# Antibody Fv design against the naphthalene 1,2-dioxygenase ferredoxin

Target sequence: MVWIKVASAQELSNDEAKTVDVAGYGVALYRIDDEFFATDSMCTHATALLSEGYVEDGCVECPLHQGRFDIRTGKAMCAPVTVDLRTHAVKREGDHIYVLSPAGK

Starting Fv: VH: QVQLQQSGPRLVRPSQTLSLTCAISGDSIRNLFVAWSWIRQSPSRGLEWLGRTLTGFQGINDYAVSVKSRITVNPDTSRNQFTLQLNSVTPEDTALYYCARYNFAKKLNPFWYWGQGTLVTVSS VL: QSALTQPASVSGSPGQSITISCTGTSSDVGEYLLISWYQQHPDKAPKVLLYDVSKRPSGVSSRFSGSKSGNTASLTISGLQAEDQADYHCSSETEGGNYVFGGGTKLTVL

The predicted pose of the binder on its target:
């Protein structure tokens, strides 16, 4: 397991998301109330990046079919999504944001 | 711009493995917004999506139910290419094989870029 | 995967309008299904004609339009021209992240 630097904190405002590369794996990084969170970037329902979706009230809405997920937990909140997102550990050291690479990959 | 160049044998014997390569120029196989896909076409079946790899998303490969027991799509990031392997072929696998690029950024869900096609004949 | 049903052939005269249908079942097509259309000339790879039901890429003539009602998507070609003679394929994403294509429609310009 390795911490990967993926962004600086000033790259995201609150309620923004971006897809970052974590050791060859696509992860959506979010800023919510000045805290950072991460999920898999691919919607579980369709081929769509959640970073291209709409973030509001701690949830992200898939841009393709408007399924919603809780960003902090990855929980699928409404149709058409029924499968939860995997979340990833995030830490901040100064201006640097790190995501823990899954299973050392 | 983006170009997909296919290579591989055009004749394969039944029960053997069909193996094709798609080389990418003008883009990276690790592009986070792209799935790298294989599609085949025959007179009797038309266009048939076979599978994809999302190399920017480790561990995400998706295959059509009809071939999932026999197919593998492998990225080769060092050569900026990906391969199709289809095991235990029969004459019904005779088709024109395409690789294709699927870009899902900004809700763009069609296949915009296709390789030139490789006609593979499966016969003894 | 699910079949998308297209007519095997359609024909029309220059200047006329024609419509090609693409019909799925409700279990396979669903209300969330994205429909794309491809044009394919002989010995060429398919080319995107429409995506997301009705969106036209840059460089595609406004003579091509798309719509969807229930489980049926439609491609309409107005002002038919000789170069429109080609095969036309619809496609969609299914549940589970797979893709399906219709059987294809051969358009003959008379």
């Amino acid at each position: 397991m390795v911490w990967i630097k993926v962004a600086s904190a000033q790259e995201l405002s609150n309620d923004e998301a971006k897809t970052v590369d974590v050791a060859g794996y696509g992860v959506a990084l979010y800023r919510i109330d000045d805290e950072f969170f991460a999920t898999d970037s691919m919607c579980t329902h369709a081929t769509a990046l959640l970073s291209e979706g709409y973030v509001e009230d701690g949830c992200v809405e898939c841009p393709l079919h408007q399924g919603r997920f809780d960003i902090r937990t990855g929980k699928a909140m409404c149709a058409p999504v029924t499968v939860d997102l995997r979340t990833h550990a995030v830490k901040r050291e100064g201006d640097h944001i790190y995501v823990l690479s899954p299973a050392g990959k | 711009q983006v170009q997909l160049q296919q290579s591989g044998p055009r004749l394969v014997r039944p029960s053997q493995t069909l193996s094709l390569t798609c080389a990418i120029s003008g883009d990276s196989i690790r592009n986070l917004f792209v799935a790298w896909s294989w599609i085949r076409q025959s007179p009797s079946r038309g266009l048939e999506w076979l599978g994809r790899t999302l190399t920017g998303f480790q561990g995400i490969n998706d295959y059509a139910v009809s071939v999932k027991s026999r197919i593998t799509v492998n990225p080769d990031t060092s050569r900026n290419q990906f391969t199709l392997q289809l095991n235990s072929v029969t004459p019904e696998d005779t088709a024109l094989y395409y690789c294709a690029r699927y870009n899902f950024a900004k809700k763009l869900n069609p296949f915009w870029y296709w390789g030139q096609g490789t006609l593979v004949t499966v016969s003894s | 995967q699910s079949a998308l049903t297209q007519p095997a052939s359609v024909s029309g005269s220059p200047g006329q309008s024609i419509t090609i249908s693409c019909t799925g079942t409700s279990s396979d097509v669903g209300e969330y299904l994205l429909i794309s259309w491809y044009q394919q000339h002989p010995d060429k790879a398919p080319k995107v004609l429409l995506y997301d039901v009705s969106k036209r890429p840059s460089g595609v003539s406004s003579r091509f339009s798309g719509s969807k009602s229930g489980n049926t998507a439609s491609l309409t070609i107005s002002g038919l021209q000789a170069e429109d003679q080609a095969d036309y394929h619809c496609s969609s994403e299914t549940e589970g992240g797979n893709y399906v294509f219709g059987g294809g429609t051969k358009l003959t310009v008379l």

The target was the ferredoxin subunit of the naphthalene 1,2-dioxygenase system from Pseudomonadota. The site centred on the S41–L49 loop, together with the T19–G26 stretch, helical E52 and the P63–H65 loop. Binder residues carry H: (heavy) or L: (light), target residues have no prefix, and numbering is sequential along each chain.

All structures and effects were computed, not measured by experiment. Each step applied one or more swaps to the incumbent, the best design so far, and was judged against it.

## H:F104H

H:F104H, in CDR-H3, was predicted to impair binding and was dropped. The phenylalanine had rested against M42, T47 and L49, whereas the histidine variant could not be placed reliably. This largely nonpolar patch probably suited a polar ring poorly.

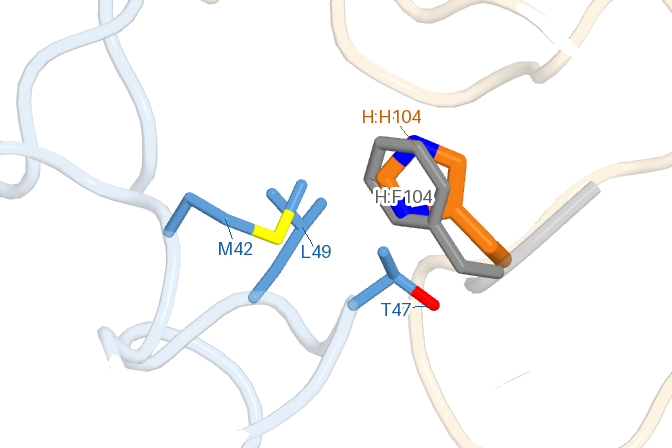
H:F104H beside M42, T47 and L49, with the old side chain gray, the new one orange and target residues blue. Each close-up shows one of several predicted models, with close polar atoms joined by dashes; some don't hold up in repeat predictions, and the text doesn't count them.

## H:F57Y

The CDR-H2 swap H:F57Y outperformed the starting design in silico and became the incumbent. Tyrosine kept the ring's contacts with G26, M42 and L49, though not with S41 in this model. Its hydroxyl showed no hydrogen bond to the target, so the contacts left the gain unexplained.

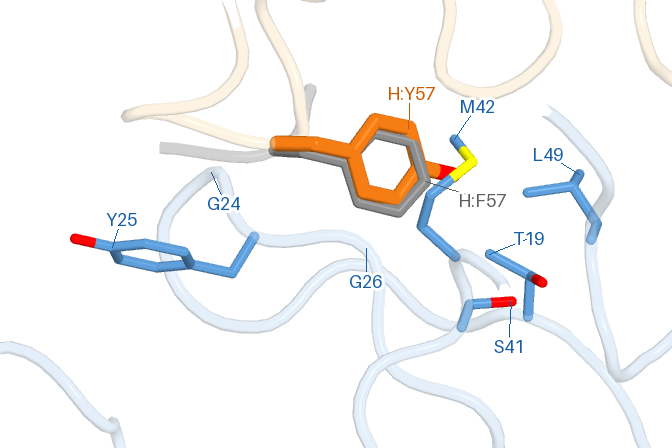
H:F57Y with G26, S41, M42 and L49.

## H:Q58L

Predicted binding was stronger with H:Q58L, which was carried forward. This CDR-H2 residue had leaned on Y25 as glutamine and met R86 as leucine. Packing along the aliphatic part of the arginine may have helped.

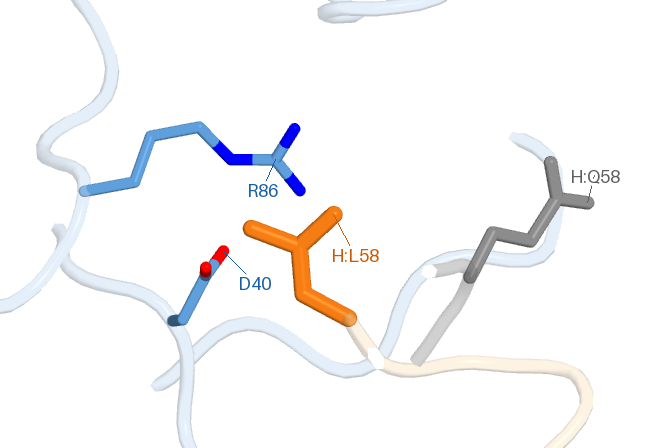
H:Q58L near D40 and R86, with the old binder overlaid on the new pose.

## H:L32D + H:K106D

H:L32D + H:K106D scored far below the incumbent. H:L32 in CDR-H1 had lain against D21 and G26, and the backbone of H:K106 in CDR-H3 had hydrogen-bonded to E52. The variant gave no trustworthy binding geometry. Repulsion from acidic D21 and E52 was plausible, but the two swaps' effects could not be separated.

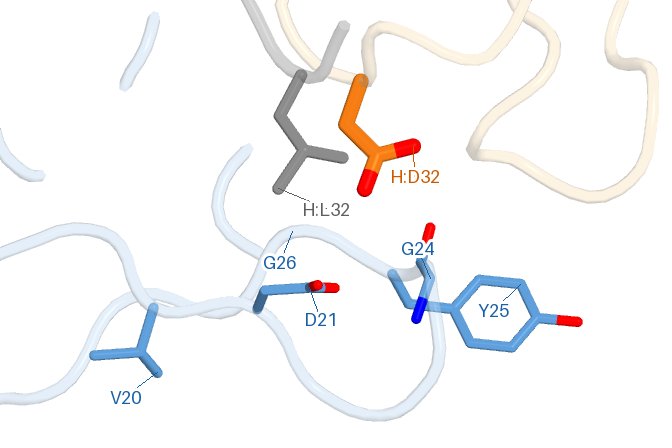
H:L32D with D21, Y25 and G26.

## H:L32S

H:L32S was predicted to be strongly deleterious. With serine replacing the leucine that had covered D21 and G26, the binder's placement was again uncertain. Since serine is uncharged, losing the leucine's packing seemed damaging in itself.

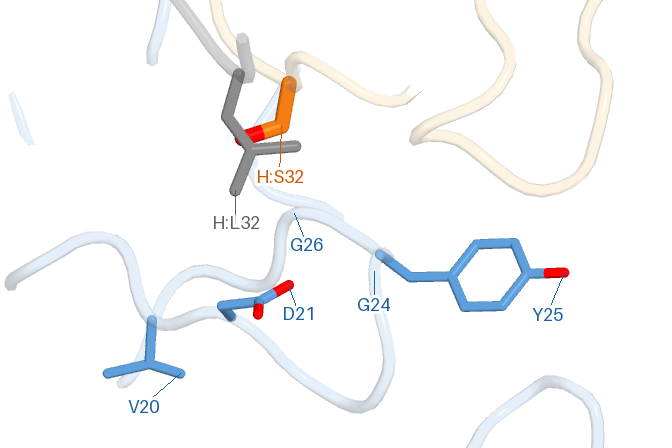
H:L32S next to V20, D21 and G26.

## H:L54V

The variant carrying H:L54V underperformed in silico. Leucine in CDR-H2 had packed against M42, which valine only grazed. Valine is also hydrophobic but one carbon shorter, and apparently lacked the reach.

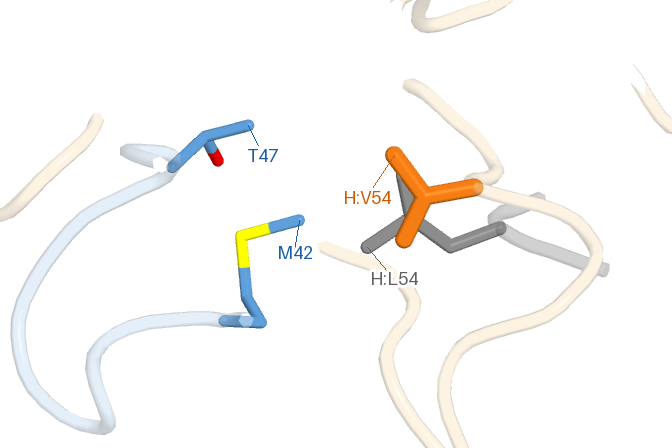
H:L54V with M42 and T47.

## H:Y57F

Predicted binding was much weaker after the reversion H:Y57F, so tyrosine stayed. In the incumbent it contacted G26, S41, M42 and L49, while phenylalanine merely brushed Y25 and G26. The hydroxyl may have helped seat the ring, in line with the earlier forward swap.

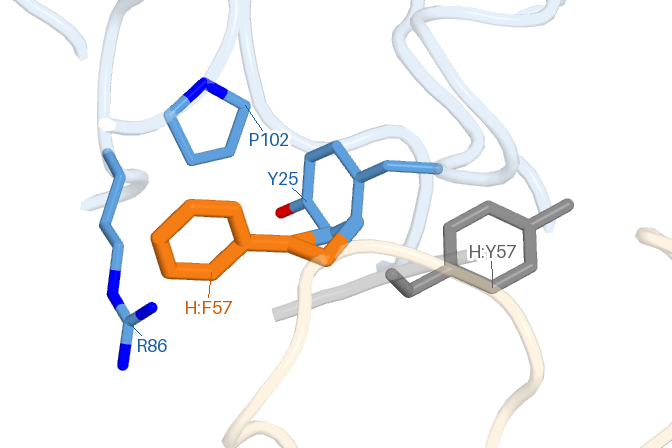
H:Y57F with Y25, R86 and P102, the old binder superposed on the new pose.

## H:F104H + L:E93V

Together, H:F104H + L:E93V were predicted to impair binding severely. Histidine lost M42 and only skimmed T47 and L49, while valine in CDR-L3 gave up the glutamate's hydrogen bonds to the T47 side chain and backbone. The H:K106 bond to E52 also disappeared. New contacts of H:I60 with M42 and L:E95 with H65 evidently did not compensate.

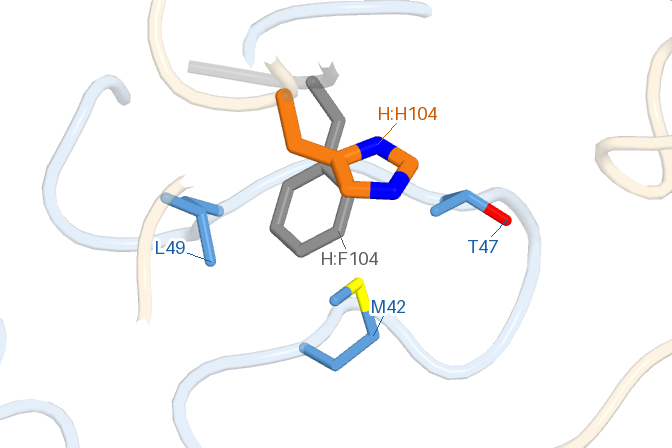
H:F104H, one swap of the pair, with M42, T47 and L49.

## L:E93R

L:E93R was predicted to be neutral and was not adopted. Arginine kept a hydrogen bond to the T47 backbone, lost the one to its side chain and reached L64. Elsewhere, L:E95 engaged H65 and H:K106 released E52. The tolerated charge reversal suggested that a negative charge was not essential here.

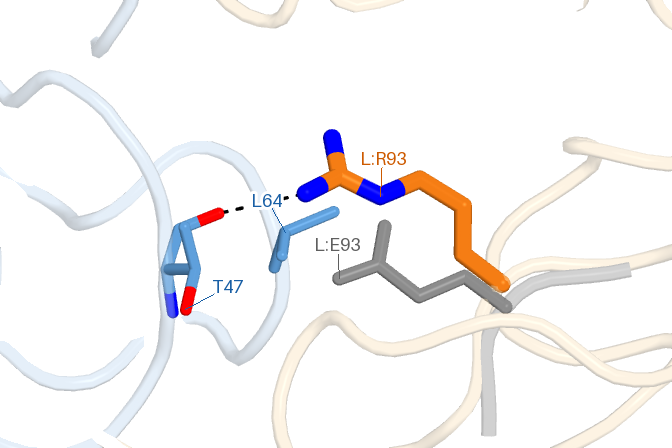
L:E93R near T47 and L64, with the old binder overlaid on the new pose.

## H:F104L + H:N109R

The CDR-H3 pair H:F104L + H:N109R scored above the incumbent and replaced it. Leucine retained only L49 from the phenylalanine's patch. Where asparagine had made no lasting contact, arginine hydrogen-bonded to the backbone and side chain of T47 and lay against L64. H:I60 gained H45 and L:Y32 gained Q66, while H:R52 lost its bond to T47 and L:E93 its bond to that residue's backbone. The long arginine seemed to take over at T47, although neither swap was tested alone.

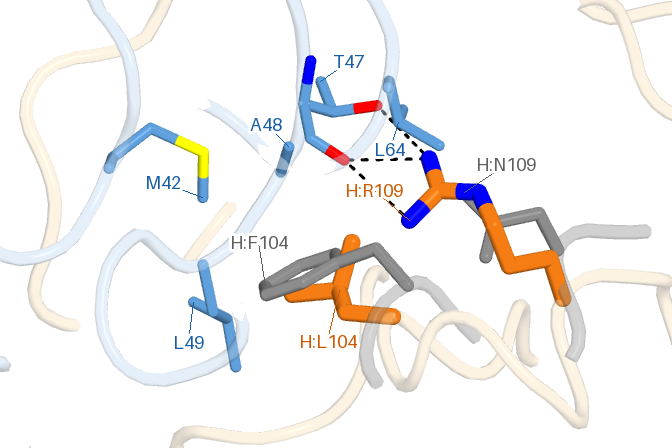
H:F104L + H:N109R with M42, T47, L49 and L64.

## H:A105L + L:G97R

H:A105L + L:G97R left predicted binding about the same, and the incumbent stood. The CDR-H3 leucine, like alanine before it, only grazed E52, and also brushed L49. In CDR-L3, where glycine had skimmed H45 and T47, arginine bonded to the C43 backbone and packed against T44 and A46. H:R52, H:L54 and H:L58 gained contacts too, but H:I60 lost T44 and H45 and H:Y57 lost S41, perhaps cancelling the gains.

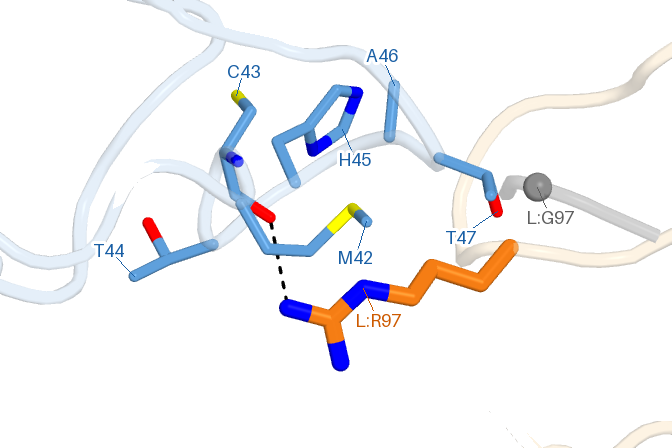
L:G97R beside C43, T44 and A46.

## H:I60S

H:I60S was predicted to be deleterious. The CDR-H2 isoleucine had covered T44 and H45, whereas serine made only a glancing contact with M42. H:L54 also lost M42 and H:Y57 lost S41, suggesting that the bulkier residue helped position its neighbours.

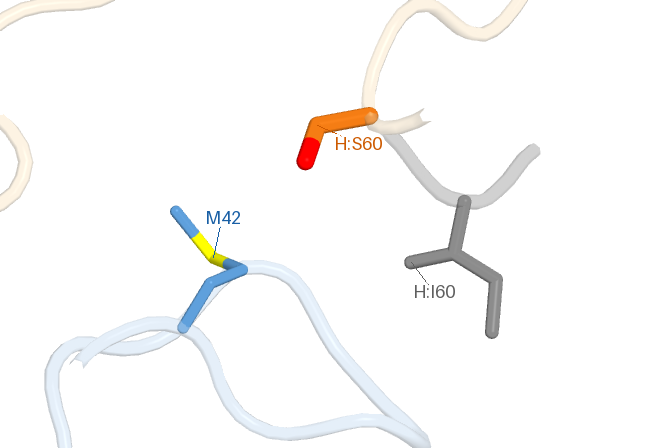
H:I60S near M42, with the old binder superposed on the new pose.

## H:Y57W + L:G96L

H:Y57W + L:G96L underperformed by a wide margin in silico. Tryptophan met the same target residues as tyrosine, and leucine in CDR-L3 lost the glycine's faint contact with H45. H:I60 came away from T44 and H45, although H:R52 bonded to T47 and L:L34 reached L64. Added bulk at either position may have shifted the fit.

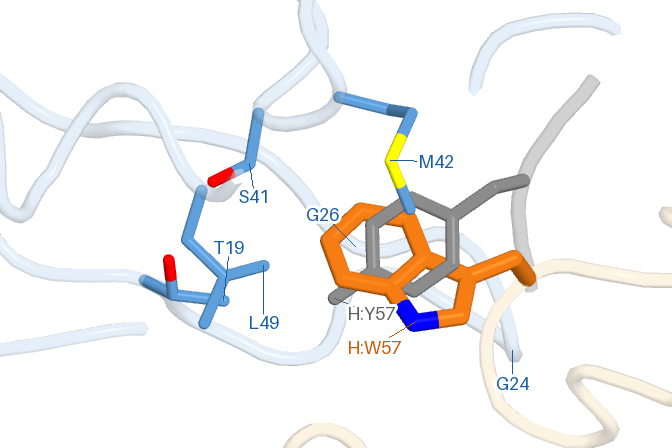
H:Y57W among G26, S41, M42 and L49.

## H:A105L

On its own, H:A105L was predicted to improve binding and was kept. Leucine now packed against E52, which alanine had scarcely reached, plausibly using the glutamate's methylene groups. L:Y32 moved from Q66 to H65, while H:R52 lost T47 and H:I60 lost H45. The earlier neutral pairing implied that L:G97R had masked this benefit.

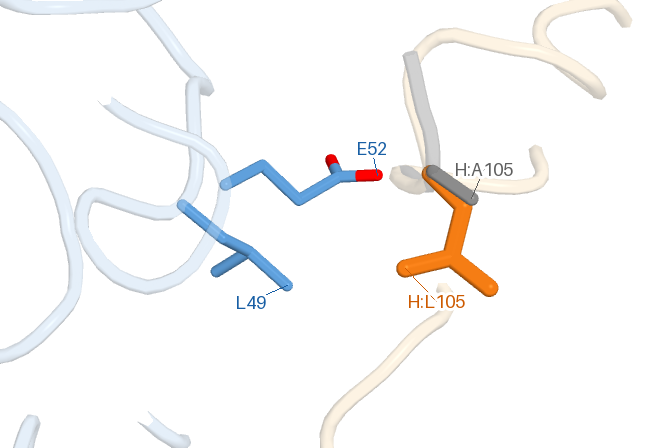
H:A105L with L49 and E52.

## H:L32M

With H:L32M, the design scored far below the incumbent. Methionine kept D21 and G26 and added T19 and V20, while H:R52 regained T47 and H:I60 lost T44. These contacts did not readily explain so large a drop, and touching more of the target proved no guarantee of stronger predicted binding.

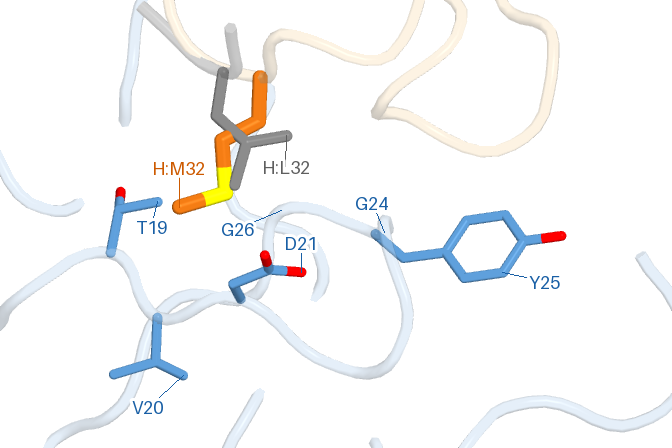
H:L32M alongside T19, V20, D21 and G26.

## H:L32I + H:F33L

Predicted binding was far weaker for the CDR-H1 pair H:L32I + H:F33L. Isoleucine preserved the contacts with D21 and G26, but H:L33 held only T19 where phenylalanine had spanned T19 and L49. Despite new packing by H:R52, H:L54 and H:L58, H:R109 lost its bond to the T47 side chain, H:I60 lost T44 and L:Y32 lost H65. Either the altered branching or the missing ring could have been responsible.

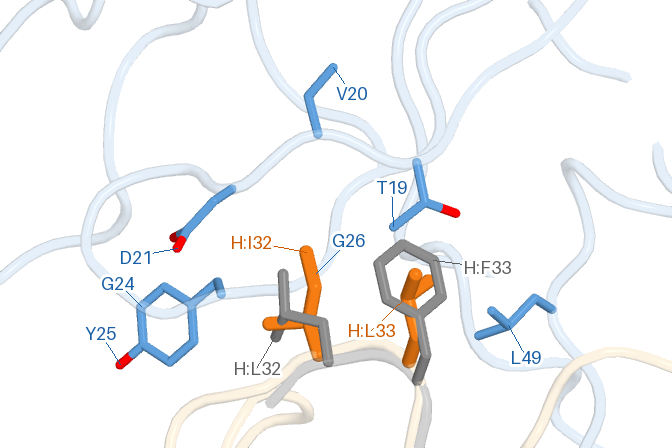
H:L32I + H:F33L with T19, D21, G26 and L49.

## H:K106P

H:K106P scored below the incumbent and was discarded. Lysine had hydrogen-bonded to E52 through its own backbone, bonded to the P63 backbone, and lain along P63 and L64. Proline touched E52 and P63 but made neither bond, probably because it has no backbone NH or side-chain donor.

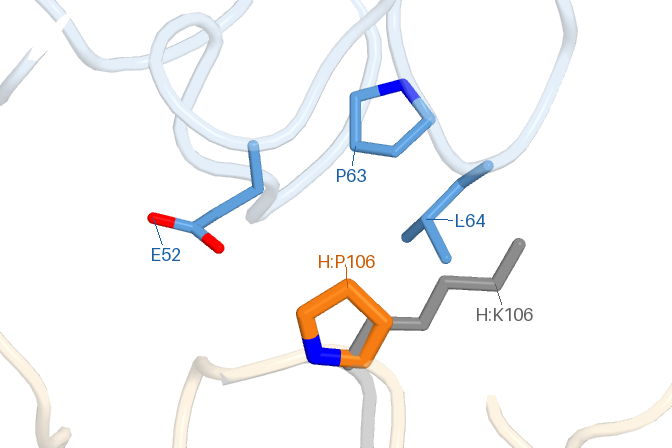
H:K106P with E52, P63 and L64.

## H:F57Y + H:Q58L + H:F104L + H:A105L + H:N109R

The best design overall carried these five heavy-chain swaps. It far outperformed the starting Fv in silico, and its interface was modelled with confidence.

Final Fv: VH: QVQLQQSGPRLVRPSQTLSLTCAISGDSIRNLFVAWSWIRQSPSRGLEWLGRTLTGYLGINDYAVSVKSRITVNPDTSRNQFTLQLNSVTPEDTALYYCARYNLLKKLRPFWYWGQGTLVTVSS VL: QSALTQPASVSGSPGQSITISCTGTSSDVGEYLLISWYQQHPDKAPKVLLYDVSKRPSGVSSRFSGSKSGNTASLTISGLQAEDQADYHCSSETEGGNYVFGGGTKLTVL

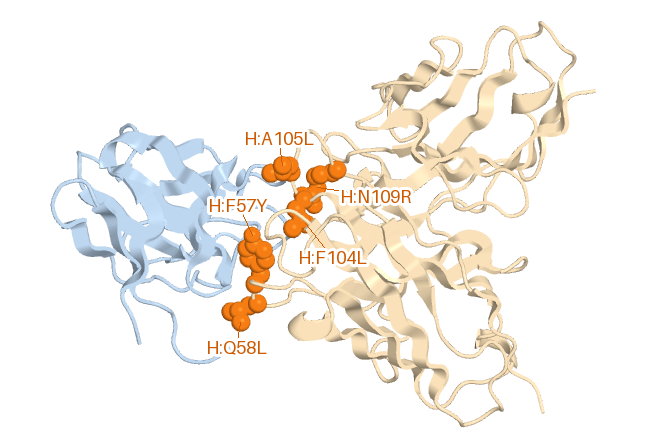
The final complex, with the target pale blue, the binder pale orange and the side chains changed from the start as orange spheres.

## What the predictions favored

Across T19, D21, G26, M42 and L49, the predictions favored closely fitted hydrophobic and aromatic side chains: H:L32, H:F33, H:L54 and H:Y57, supported by a backbone hydrogen bond from H:G56 to G26. H:I60 covered T44, and H:L105 covered E52. Leucine was also preferred at H:58, although its R86 contact did not persist in the final model.

At T47 and P63, they favored long hydrogen-bonding side chains. H:R109 and L:E93 held T47, while H:K106 linked P63 to E52 using both its side chain and its backbone.

The predictions argued against polar replacements at H:32, H:60 and H:104, a shorter residue at H:54, phenylalanine at H:57 and proline at H:106. Acidic residues facing D21 and E52, and extra bulk at H:57 and L:96, fared poorly but were tested only in pairs. H:L32 looked best left alone, since every variant that changed it, even to another hydrophobic residue, was predicted to bind much more weakly.